An arginine on a surface loop stands out on this target, an acyl carrier protein from Burkholderiales, beside helices that offer both oily and charged side chains. The binder is an antibody Fv. All structures and binding outcomes here are computed, and none comes from experiment.

Target: MTTTTLAGIRQAVIDSVQAIAPEADFAALDPRRPFREELDLDSFDFLNVLIELHARLGVEIPEADYARVGTLEALLAYLAARLDARSGP

Starting design: VH: QVHLQQSGAELMKPGASVKISCKATGYNIAIFSTEWVKQRPGHGLEWLGEINPFLEYIHYNEKFKGKATFTTDTSSNTAYMQLSSLTSEDSAVYYCSRSVADIGPDYWGQGTSVTVSS VL: DIVMTQATPSIPVTPGESVSISCRSNKSLLDSMGNILLYWFLQRPGQSPRLLIFRASNRFSGVPDRFSGSGSGTAFTLRISRVEAADVGIYFCLQDVERPATFGAGTKLELK

Here is the predicted structure of the unmutated complex.
């Protein structure tokens, strides 16, 4: 699996979240809900997820964009765009 | 720009199955949710459910579970809905729409009319 | 399921008038992040629905500013100032706070 495919990006997100919340059940996670609330993560945990993503994918998410990446759906769309996996206009 | 093109009208016999296509242009269907909606006179609009391949996520409205099945073909950028065991209650116009996390169902297909002969 | 009620099935209007369309829910549409997951659509005759307002009060791209949404909790209003002939059609509200997402029955705007 490569980190440049959509499947690779999804797996990197799963791995990054599981590094912080090892018992996360992604099948049960509502991707349109803030995953901090779904997984009971505090603000430091959220930041650590983004750090793990940076380590795995090479994408640094600036603080100005944190509001745009709070749900699994939004985070994956953001990463797909940053890594040239084109999505819509 | 963003556009969803649905397959054409279908005239079907009771008990048959039909597969409606929804081809996306201007975006990658693998990344965004595709929602399906049924419209009949007297019943308004009914949400059938949604699919997002990137999230590996499908949710069916319980009323239509077993009736409707959602799939995607990401290589052709096309979403599909199959309706099984057709009855006259399935005669309707069916829409696909793209759903975006911050905005909701922002672009809709033109609709596909399904008519089931009684 | 959350029930969405549009009590007025039809509103006759004269071009240039302002009109308000109401939508009520039997449960709060506020999510745990403070977002109000209420949407407004226009369906013109023979056309698919068109998004007008998202999250109760935000105009979708390309929607004229004479359309505005307001409300909170369980009571919502779509206001159309200076109605034009092109505004004729059926207006639906939609909630997406709980699955299944549910629509109101619609309010038809007709020219007199």
């Amino acid at each position: 699996m490569t980190t440049t495919t959509l499947a690779g990006i999804r797996q990197a997100v799963i791995d990054s979240v599981q590094a912080i919340a090892p018992e996360a059940d992604f099948a049960a996670l509502d991707p349109r809900r803030p995953f901090r609330e779904e997984l009971d993560l505090d603000s430091f945990d959220f930041l650590n997820v983004l750090i793990e993503l940076h380590a795995r994918l090479g994408v640094e998410i600036p603080e100005a964009d944190y509001a745009r990446v709070g749900t699994l759906e939004a985070l994956l769309a953001y990463l797909a765009a940053r890594l040239d996996a084109r999505s819509g206009p | 720009q963003v556009h969803l093109q649905q397959s054409g009208a279908e005239l079907m016999k009771p008990g048959a199955s039909v597969k409606i296509s929804c081809k996306a242009t201007g975006y990658n269907i693998a990344i965004f949710s595709t929602e399906w909606v049924k419209q009949r006179p007297g019943h308004g609009l009914e949400w059938l459910g949604e699919i997002n391949p990137f999230l590996e996520y499908i949710h069916y409205n319980e009323k239509f579970k077993g009736k409707a099945t959602f799939t995607t073909d990401t290589s052709s950028n096309t979403a599909y809905m199959q309706l099984s065991s057709l009855t006259s209650e399935d005669s309707a116009v069916y829409y696909c729409s793209r759903s975006v996390a911050d905005i909701g169902p922002d672009y809709w297909g033109q609709g596909t009319s399904v008519t089931v002969s009684s | 399921d959350i029930v969405m009620t549009q009590a007025t099935p039809s509103i006759p209007v004269t071009p240039g008038e302002s009109v308000s369309i109401s939508c009520r829910s039997n449960k709060s549409l506020l999510d745990s992040m403070g977002n109000i997951l209420l949407y407004w659509f226009l369906q013109r005759p023979g056309q698919s629905p068109r998004l007008l307002i998202f999250r109760a009060s935000n105009r979708f791209s390309g929607v004229p500013d004479r359309f505005s949404g307001s409300g909170s909790g369980t009571a919502f209003t779509l206001r159309i100032s200076r109605v034009e002939a092109a505004d004729v059609g059926i207006y639906f509200c939609l909630q997406d706070v709980e699955r299944p997402a549910t629509f109101g029955a619609g309010t038809k705007l007709e020219l007199k």

Numbering runs sequentially along each chain. Antibody residues are marked heavy or light, and unmarked residues belong to the target. That arginine is Arg32, and it begins with salt bridges to heavy Glu35, heavy Glu50 and light Asp96. Each trial mutates the best design so far and is compared with it.

## Trial 1: CDR-H2

Is heavy N52F with heavy Y57T tolerated without loss of predicted affinity? No, affinity falls. Heavy Asn52 only grazes Glu73, while heavy Tyr57 rests on Pro31. The variant has no reliable pose, so we can only infer that a ring crowds the acid or that threonine covers the proline poorly. The starting design stays.

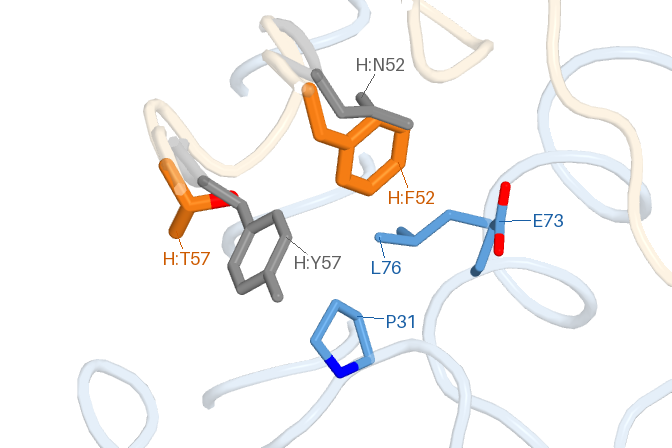
Heavy Y57T and N52F overlaid near Pro31, Glu73 and Leu76, with old side chains gray, new ones orange and the target blue. Only one of the repeated predictions is pictured each time, with dashes for its possible hydrogen bonds; the description keeps to bonds found in a majority of the models.

## Trial 2: CDR-H1 and CDR-L1

Would a variant with heavy I31A and light M33L lose its modelled grip? No, its grip tightens. Heavy Ala31 keeps Leu6 but gives up Ala77 and Ala80, and heavy Phe54 picks up Ala80. Light Leu33 retains methionine's contact with Pro34 and adds Gly70, perhaps because its branched shape fits these loops better. Both mutations carry forward.

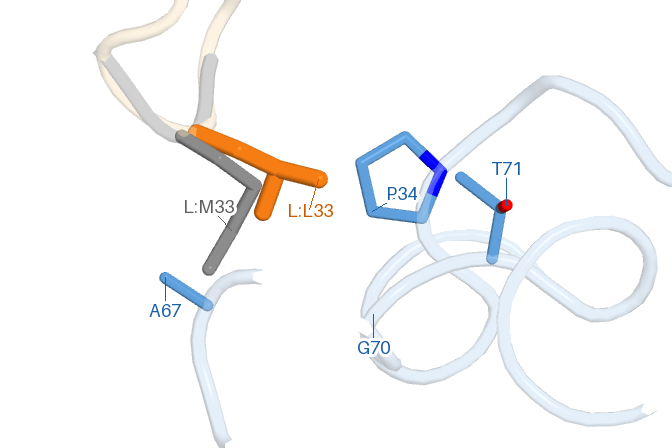
Light M33L overlaid near Pro34 and Gly70.

## Trial 3: CDR-H1 and CDR-H2

By our best estimate, do heavy N28F and heavy F54L strengthen, weaken or preserve binding? They weaken it sharply. Heavy Asn28 merely brushes Leu6, but heavy Phe54 lies against Leu6, Ile9, Arg10, Leu76 and Ala80. Leucine may underfill that largely hydrophobic patch, though no dependable pose emerges to confirm it. Neither mutation stays.

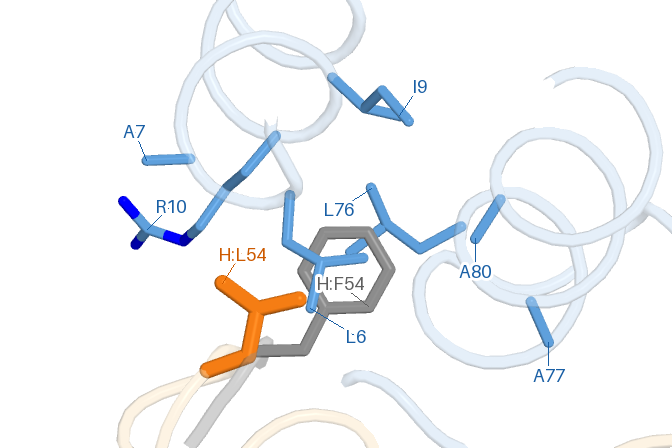
Heavy F54L among Leu6, Ile9, Arg10 and Leu76.

## Trial 4: CDR-H1 and CDR-L1

Is predicted affinity maintained with heavy N28F and light L33Y? No, it drops steeply, and the model cannot place the antibody with confidence. Tyrosine may be too bulky where light Leu33 meets Pro34 and Gly70. However, heavy N28F, near Leu6, also appears in trial 3 and could explain both losses. The pair is discarded.

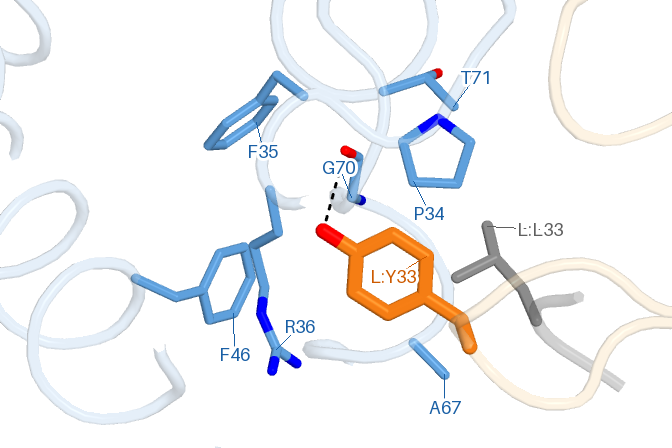
Light L33Y near Pro34, Gly70 and Thr71.

## Trial 5: CDR-H2 and CDR-L3

Would heavy E56L with light R99E loosen the computed grip? Yes, greatly. Leucine cannot replace the salt bridge from heavy Glu56 to Arg10. Light Arg99 lies against Arg32 despite their like charges, so glutamate looks attractive there, yet the pair yields no trustworthy pose. Both are dropped.

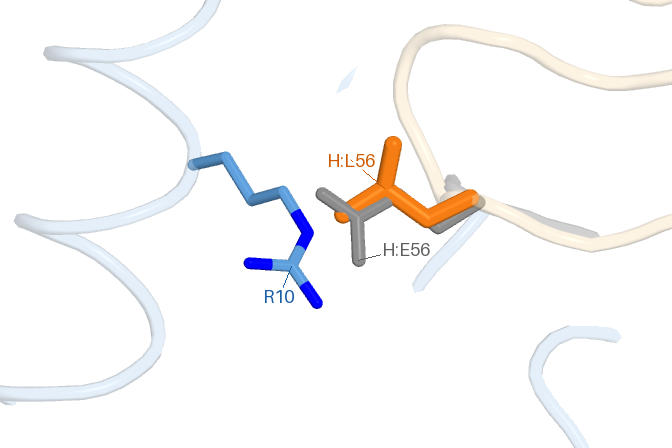
Heavy E56L beside Arg10.

## Trial 6: CDR-H3 and CDR-L1

What is the estimate for heavy A101M with light S32R: stronger, weaker or unchanged binding? Much weaker. Heavy Ala101 sits against Glu73 and Ala74, and light Ser32 skims Pro34 and Glu37. Both replacements are long and may not fit, although the pose is too uncertain to tell. Neither is kept.

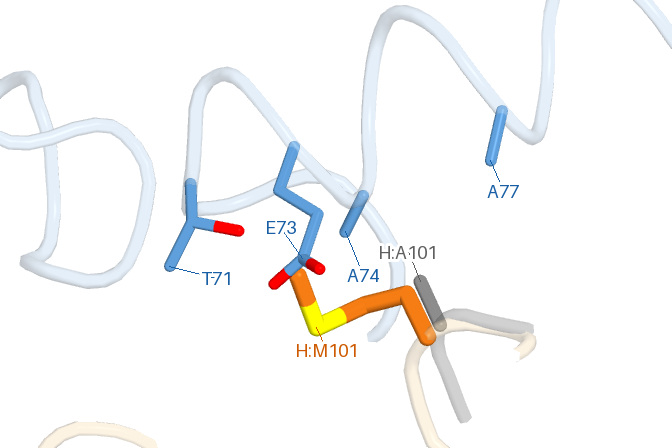
Heavy A101M overlaid near Glu73, Ala74 and Ala77.

## Trial 7: CDR-H2 and CDR-L1

Are heavy L55K and light L33R tolerated without loss of modelled affinity? No, the loss is large, and no convincing pose remains. Heavy Leu55 nestles among Pro31, Leu72, Glu73 and Leu76, while light Leu33 covers Pro34 and Gly70. Putting charges into these mostly nonpolar contacts is probably costly. Both leucines stay.

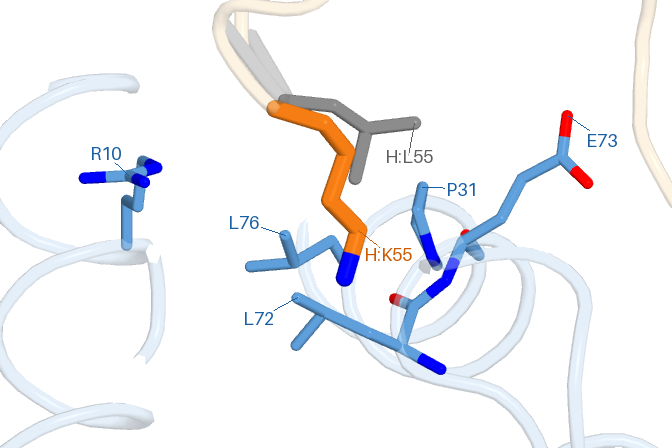
Heavy L55K overlaid near Pro31, Leu72, Glu73 and Leu76.

## Trial 8: CDR-H2 and CDR-L3

Would a variant carrying heavy Y57F and light D96W lose its predicted grip? No, it holds about the same. Heavy Phe57 still rests on Pro31, suggesting that the hydroxyl matters little here. Light Trp96 trades aspartate's salt bridge for packing against Arg32, a partner that aromatic rings often suit. The best design so far is unchanged.

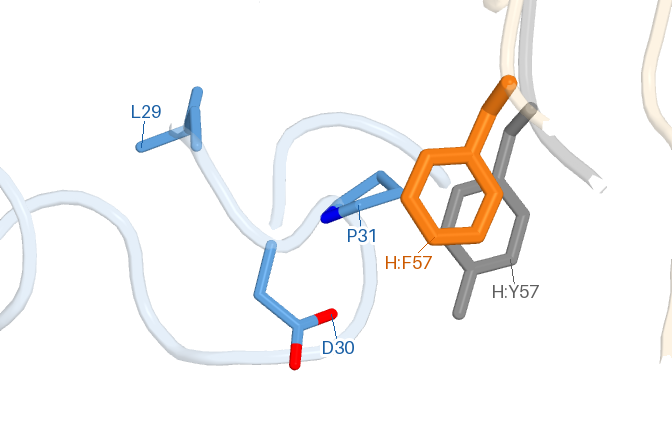
Heavy Y57F beside Asp30 and Pro31.

## Trial 9: CDR-H2

Are heavy E50N and heavy L55D expected to strengthen, weaken or preserve binding? They weaken it severely, leaving no credible pose. Asparagine removes a like charge near Glu73, but heavy Glu50 is also one of Arg32's original partners. Heavy Asp55 would put a new negative charge by Glu73 and the leucines, plausibly a poor setting. Neither carries forward.

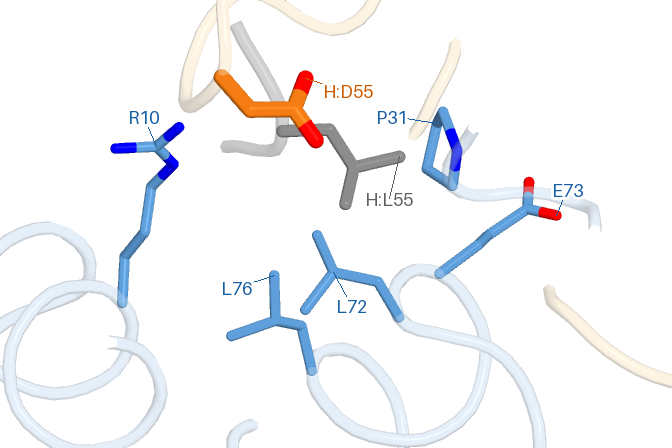
Heavy L55D overlaid near Leu72, Glu73 and Leu76.

## Trial 10: CDR-H3 and CDR-L1

Does computed affinity hold up with heavy A101P and light D31N? Yes, and it even improves. Heavy Pro101 keeps alanine's contacts with Glu73 and Ala74 and reaches Ala77. Its compact ring may suit this helix face and stiffen the loop. Light 31 makes no persistent contact as either residue, but an indirect contribution is possible. Both are kept.

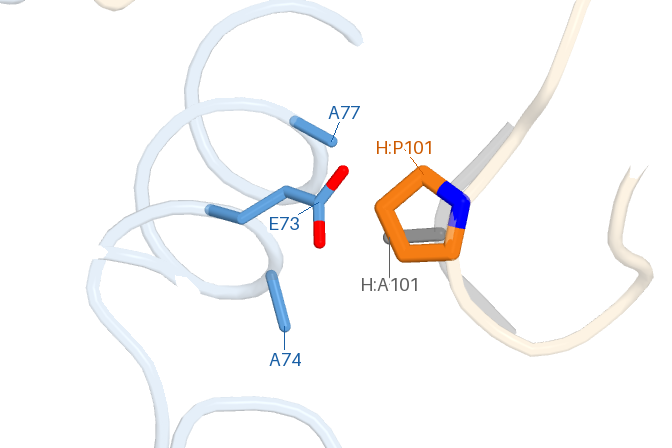
Heavy A101P against Glu73, Ala74 and Ala77.

## Trial 11: CDR-H2

Would heavy F54Y with heavy E56D cost the antibody grip in the model? Yes, its grip loosens. Heavy Tyr54 hydrogen-bonds to the Leu6 backbone but loses Ile9, Ala80 and a backbone hydrogen bond with Arg10. Heavy Asp56, one carbon shorter than glutamate, no longer holds Arg10. Even conservative changes seem to disturb this fit, and both are dropped.

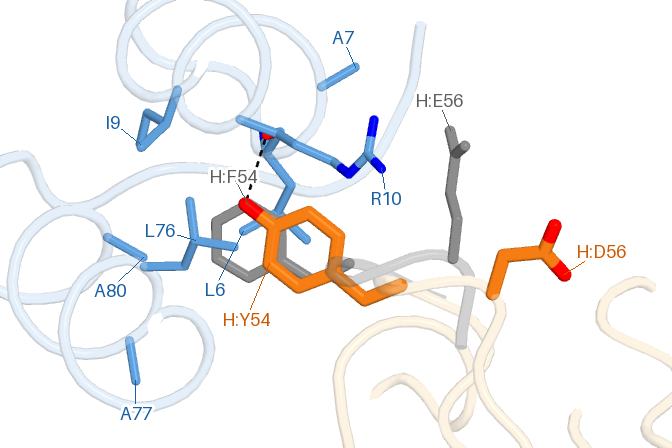
Heavy F54Y and E56D near Leu6, Ile9 and Arg10.

## Trial 12: CDR-H2 and CDR-L3

How do heavy E56W and light D96W affect estimated binding? They weaken it. The tryptophans lie against Arg10 and Arg32 respectively, each replacing a salt bridge, while heavy Ala31 gains a backbone hydrogen bond with Arg86. Since light D96W is tolerated in trial 8, the lost Arg10 bridge is the likelier cause. Neither mutation stays.

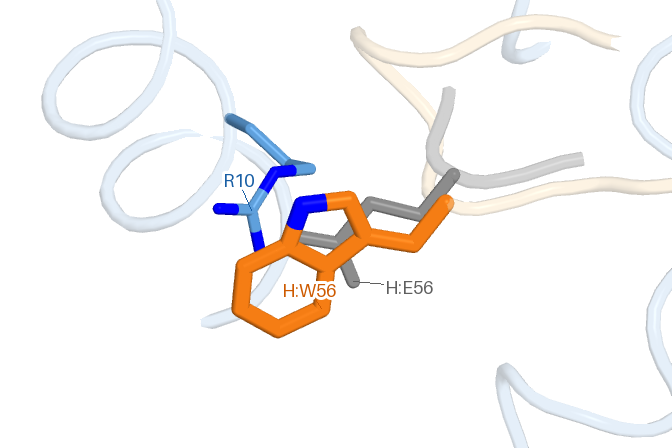
Heavy E56W beside Arg10.

## Trial 13: CDR-H2 and CDR-L3

Are heavy L55T and light V97Y tolerated without loss of predicted affinity? Yes, and affinity rises. Heavy Thr55 keeps Pro31, Glu73 and a backbone hydrogen bond with Arg10, but releases Leu72 and Leu76. Heavy Asn52 now hydrogen-bonds to Glu73, perhaps given room by the smaller, uncharged neighbour. Light 97 has no lasting contact before or after, so its share is unclear. Both carry forward.

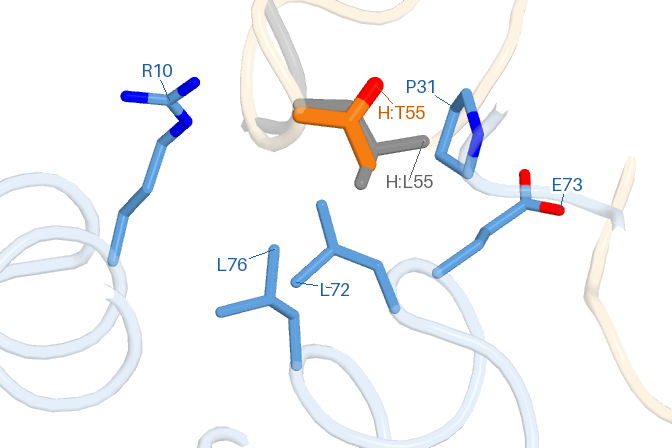
Heavy L55T near Arg10, Pro31 and Glu73.

## Trial 14: CDR-H1 and CDR-L3

If heavy A31I and light D96S were made, would the modelled grip slacken? No, it tightens. The restored heavy Ile31 touches Leu6, while it and heavy Phe32 let go of Arg86. Light Ser96 gives up the Arg32 salt bridge, and heavy Ser33 gains a hydrogen bond to Glu73. That bond may help, but the contacts do not fully explain the gain. Both mutations are kept.

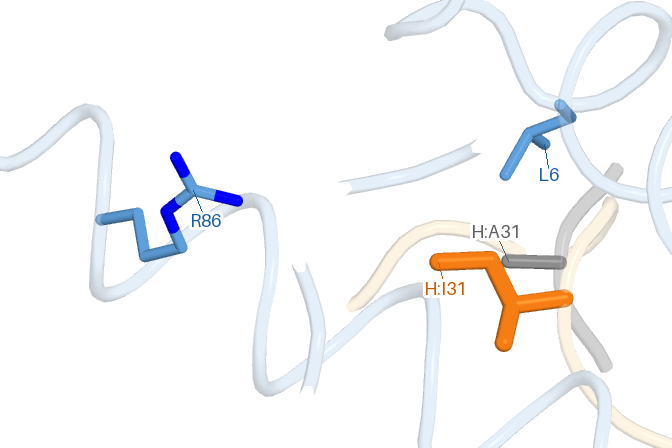
Heavy A31I near Leu6 and Arg86.

## Trial 15: CDR-H1 and CDR-H2

By our best estimate, do heavy S33M and heavy Y57F strengthen, weaken or preserve binding? They weaken it greatly. Methionine loses heavy Ser33's hydrogen bonds to Arg32 and Glu73, and the pose shifts. Heavy Glu35 and heavy Glu50 lose Arg32, heavy Phe57 leaves Pro31, and new packing elsewhere does not compensate. Heavy Y57F is tolerated in trial 8, so suspicion falls on methionine. Both are discarded.

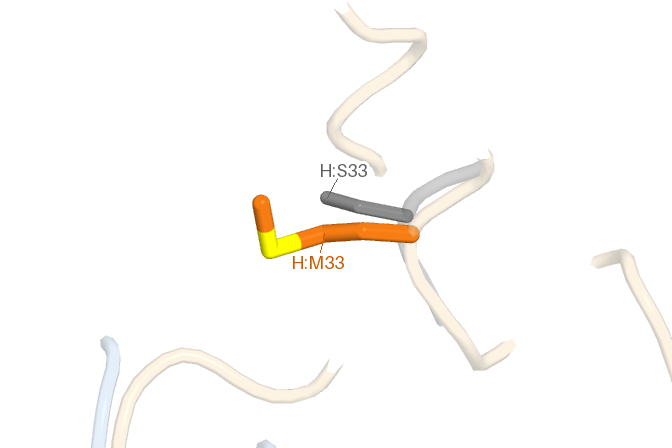
Heavy S33M in an overlay, with no target residue close enough to draw.

## Trial 16: CDR-H2 and CDR-L3

Is computed affinity retained with heavy N52D and light R99P? No, it falls a long way, and the pose becomes uncertain. Heavy Asp52 would bring a negative charge near Glu73, which asparagine lightly touches. Light Arg99 by now forms a salt bridge with Asp30 and leans on Arg32, and proline cannot supply that charge or reach. Neither stays.

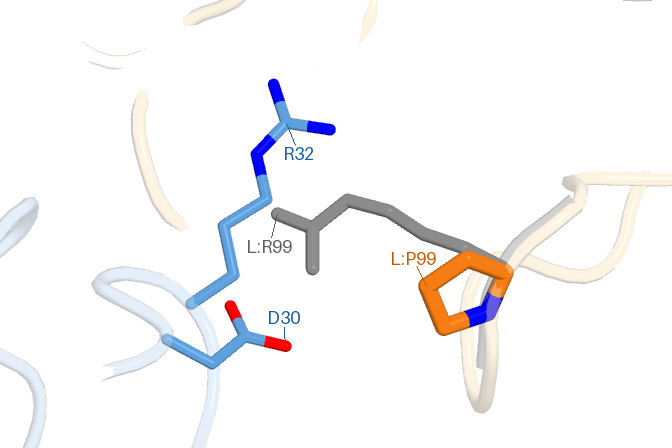
Light R99P overlaid near Asp30 and Arg32.

## Trial 17: CDR-H1

Would heavy N28D with heavy S33I loosen the predicted grip? Yes, by a wide margin. Heavy Asp28 gains hydrogen bonds to Ser87, where asparagine only brushed Leu6. Heavy Ile33 touches Arg32 and Glu73 without serine's hydrogen bonds, and heavy Thr55 loses Glu73. As in trial 15, a greasy side chain seems ill suited between these charges. Both are dropped.

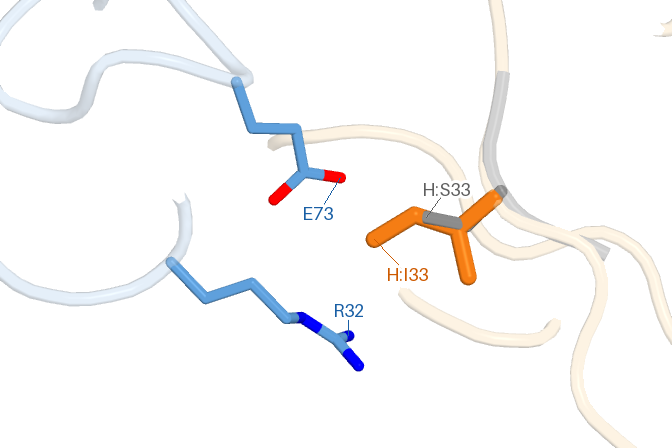
Heavy S33I beside Arg32 and Glu73.

## What the target wants

The best design overall comes from trial 14 and is predicted to bind far better than the start, with a confidently modelled interface. It carries heavy L55T and A101P and light D31N, M33L, D96S and V97Y.

Final design: VH: QVHLQQSGAELMKPGASVKISCKATGYNIAIFSTEWVKQRPGHGLEWLGEINPFTEYIHYNEKFKGKATFTTDTSSNTAYMQLSSLTSEDSAVYYCSRSVPDIGPDYWGQGTSVTVSS VL: DIVMTQATPSIPVTPGESVSISCRSNKSLLNSLGNILLYWFLQRPGQSPRLLIFRASNRFSGVPDRFSGSGSGTAFTLRISRVEAADVGIYFCLQSYERPATFGAGTKLELK

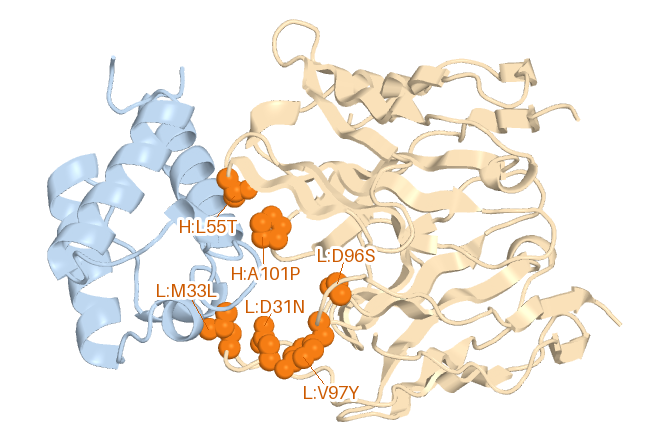
The final complex, with the target pale blue, the binder pale orange and side chains that differ from the start as orange spheres.

Because the mutations come in pairs, preferences at single positions are inferences. The predictions favor a polar surround for Arg32: glutamates at heavy 35 and 50, serine at heavy 99, and serine at heavy 33, which also bonds to Glu73. The acid at light 96 appears dispensable. Elsewhere, heavy Glu56 pairs with Arg10, heavy Asp102 with Arg68 and light Arg99 with Asp30, while light Ser32 hydrogen-bonds to Glu37.

For packing, they favor phenylalanine at heavy 54 against Leu6, Ile9 and Leu76, an aromatic ring at heavy 57 over Pro31, and uncharged threonine at heavy 55. Compact proline suits heavy 101, and leucine suits light 33.

They disfavor hydrophobic bulk at heavy 33, charges at heavy 55, an acid or ring at heavy 52, and shortening or neutralizing heavy Glu56. Variants with phenylalanine at heavy 28, methionine at heavy 101, or tyrosine or arginine at light 33 also fare poorly.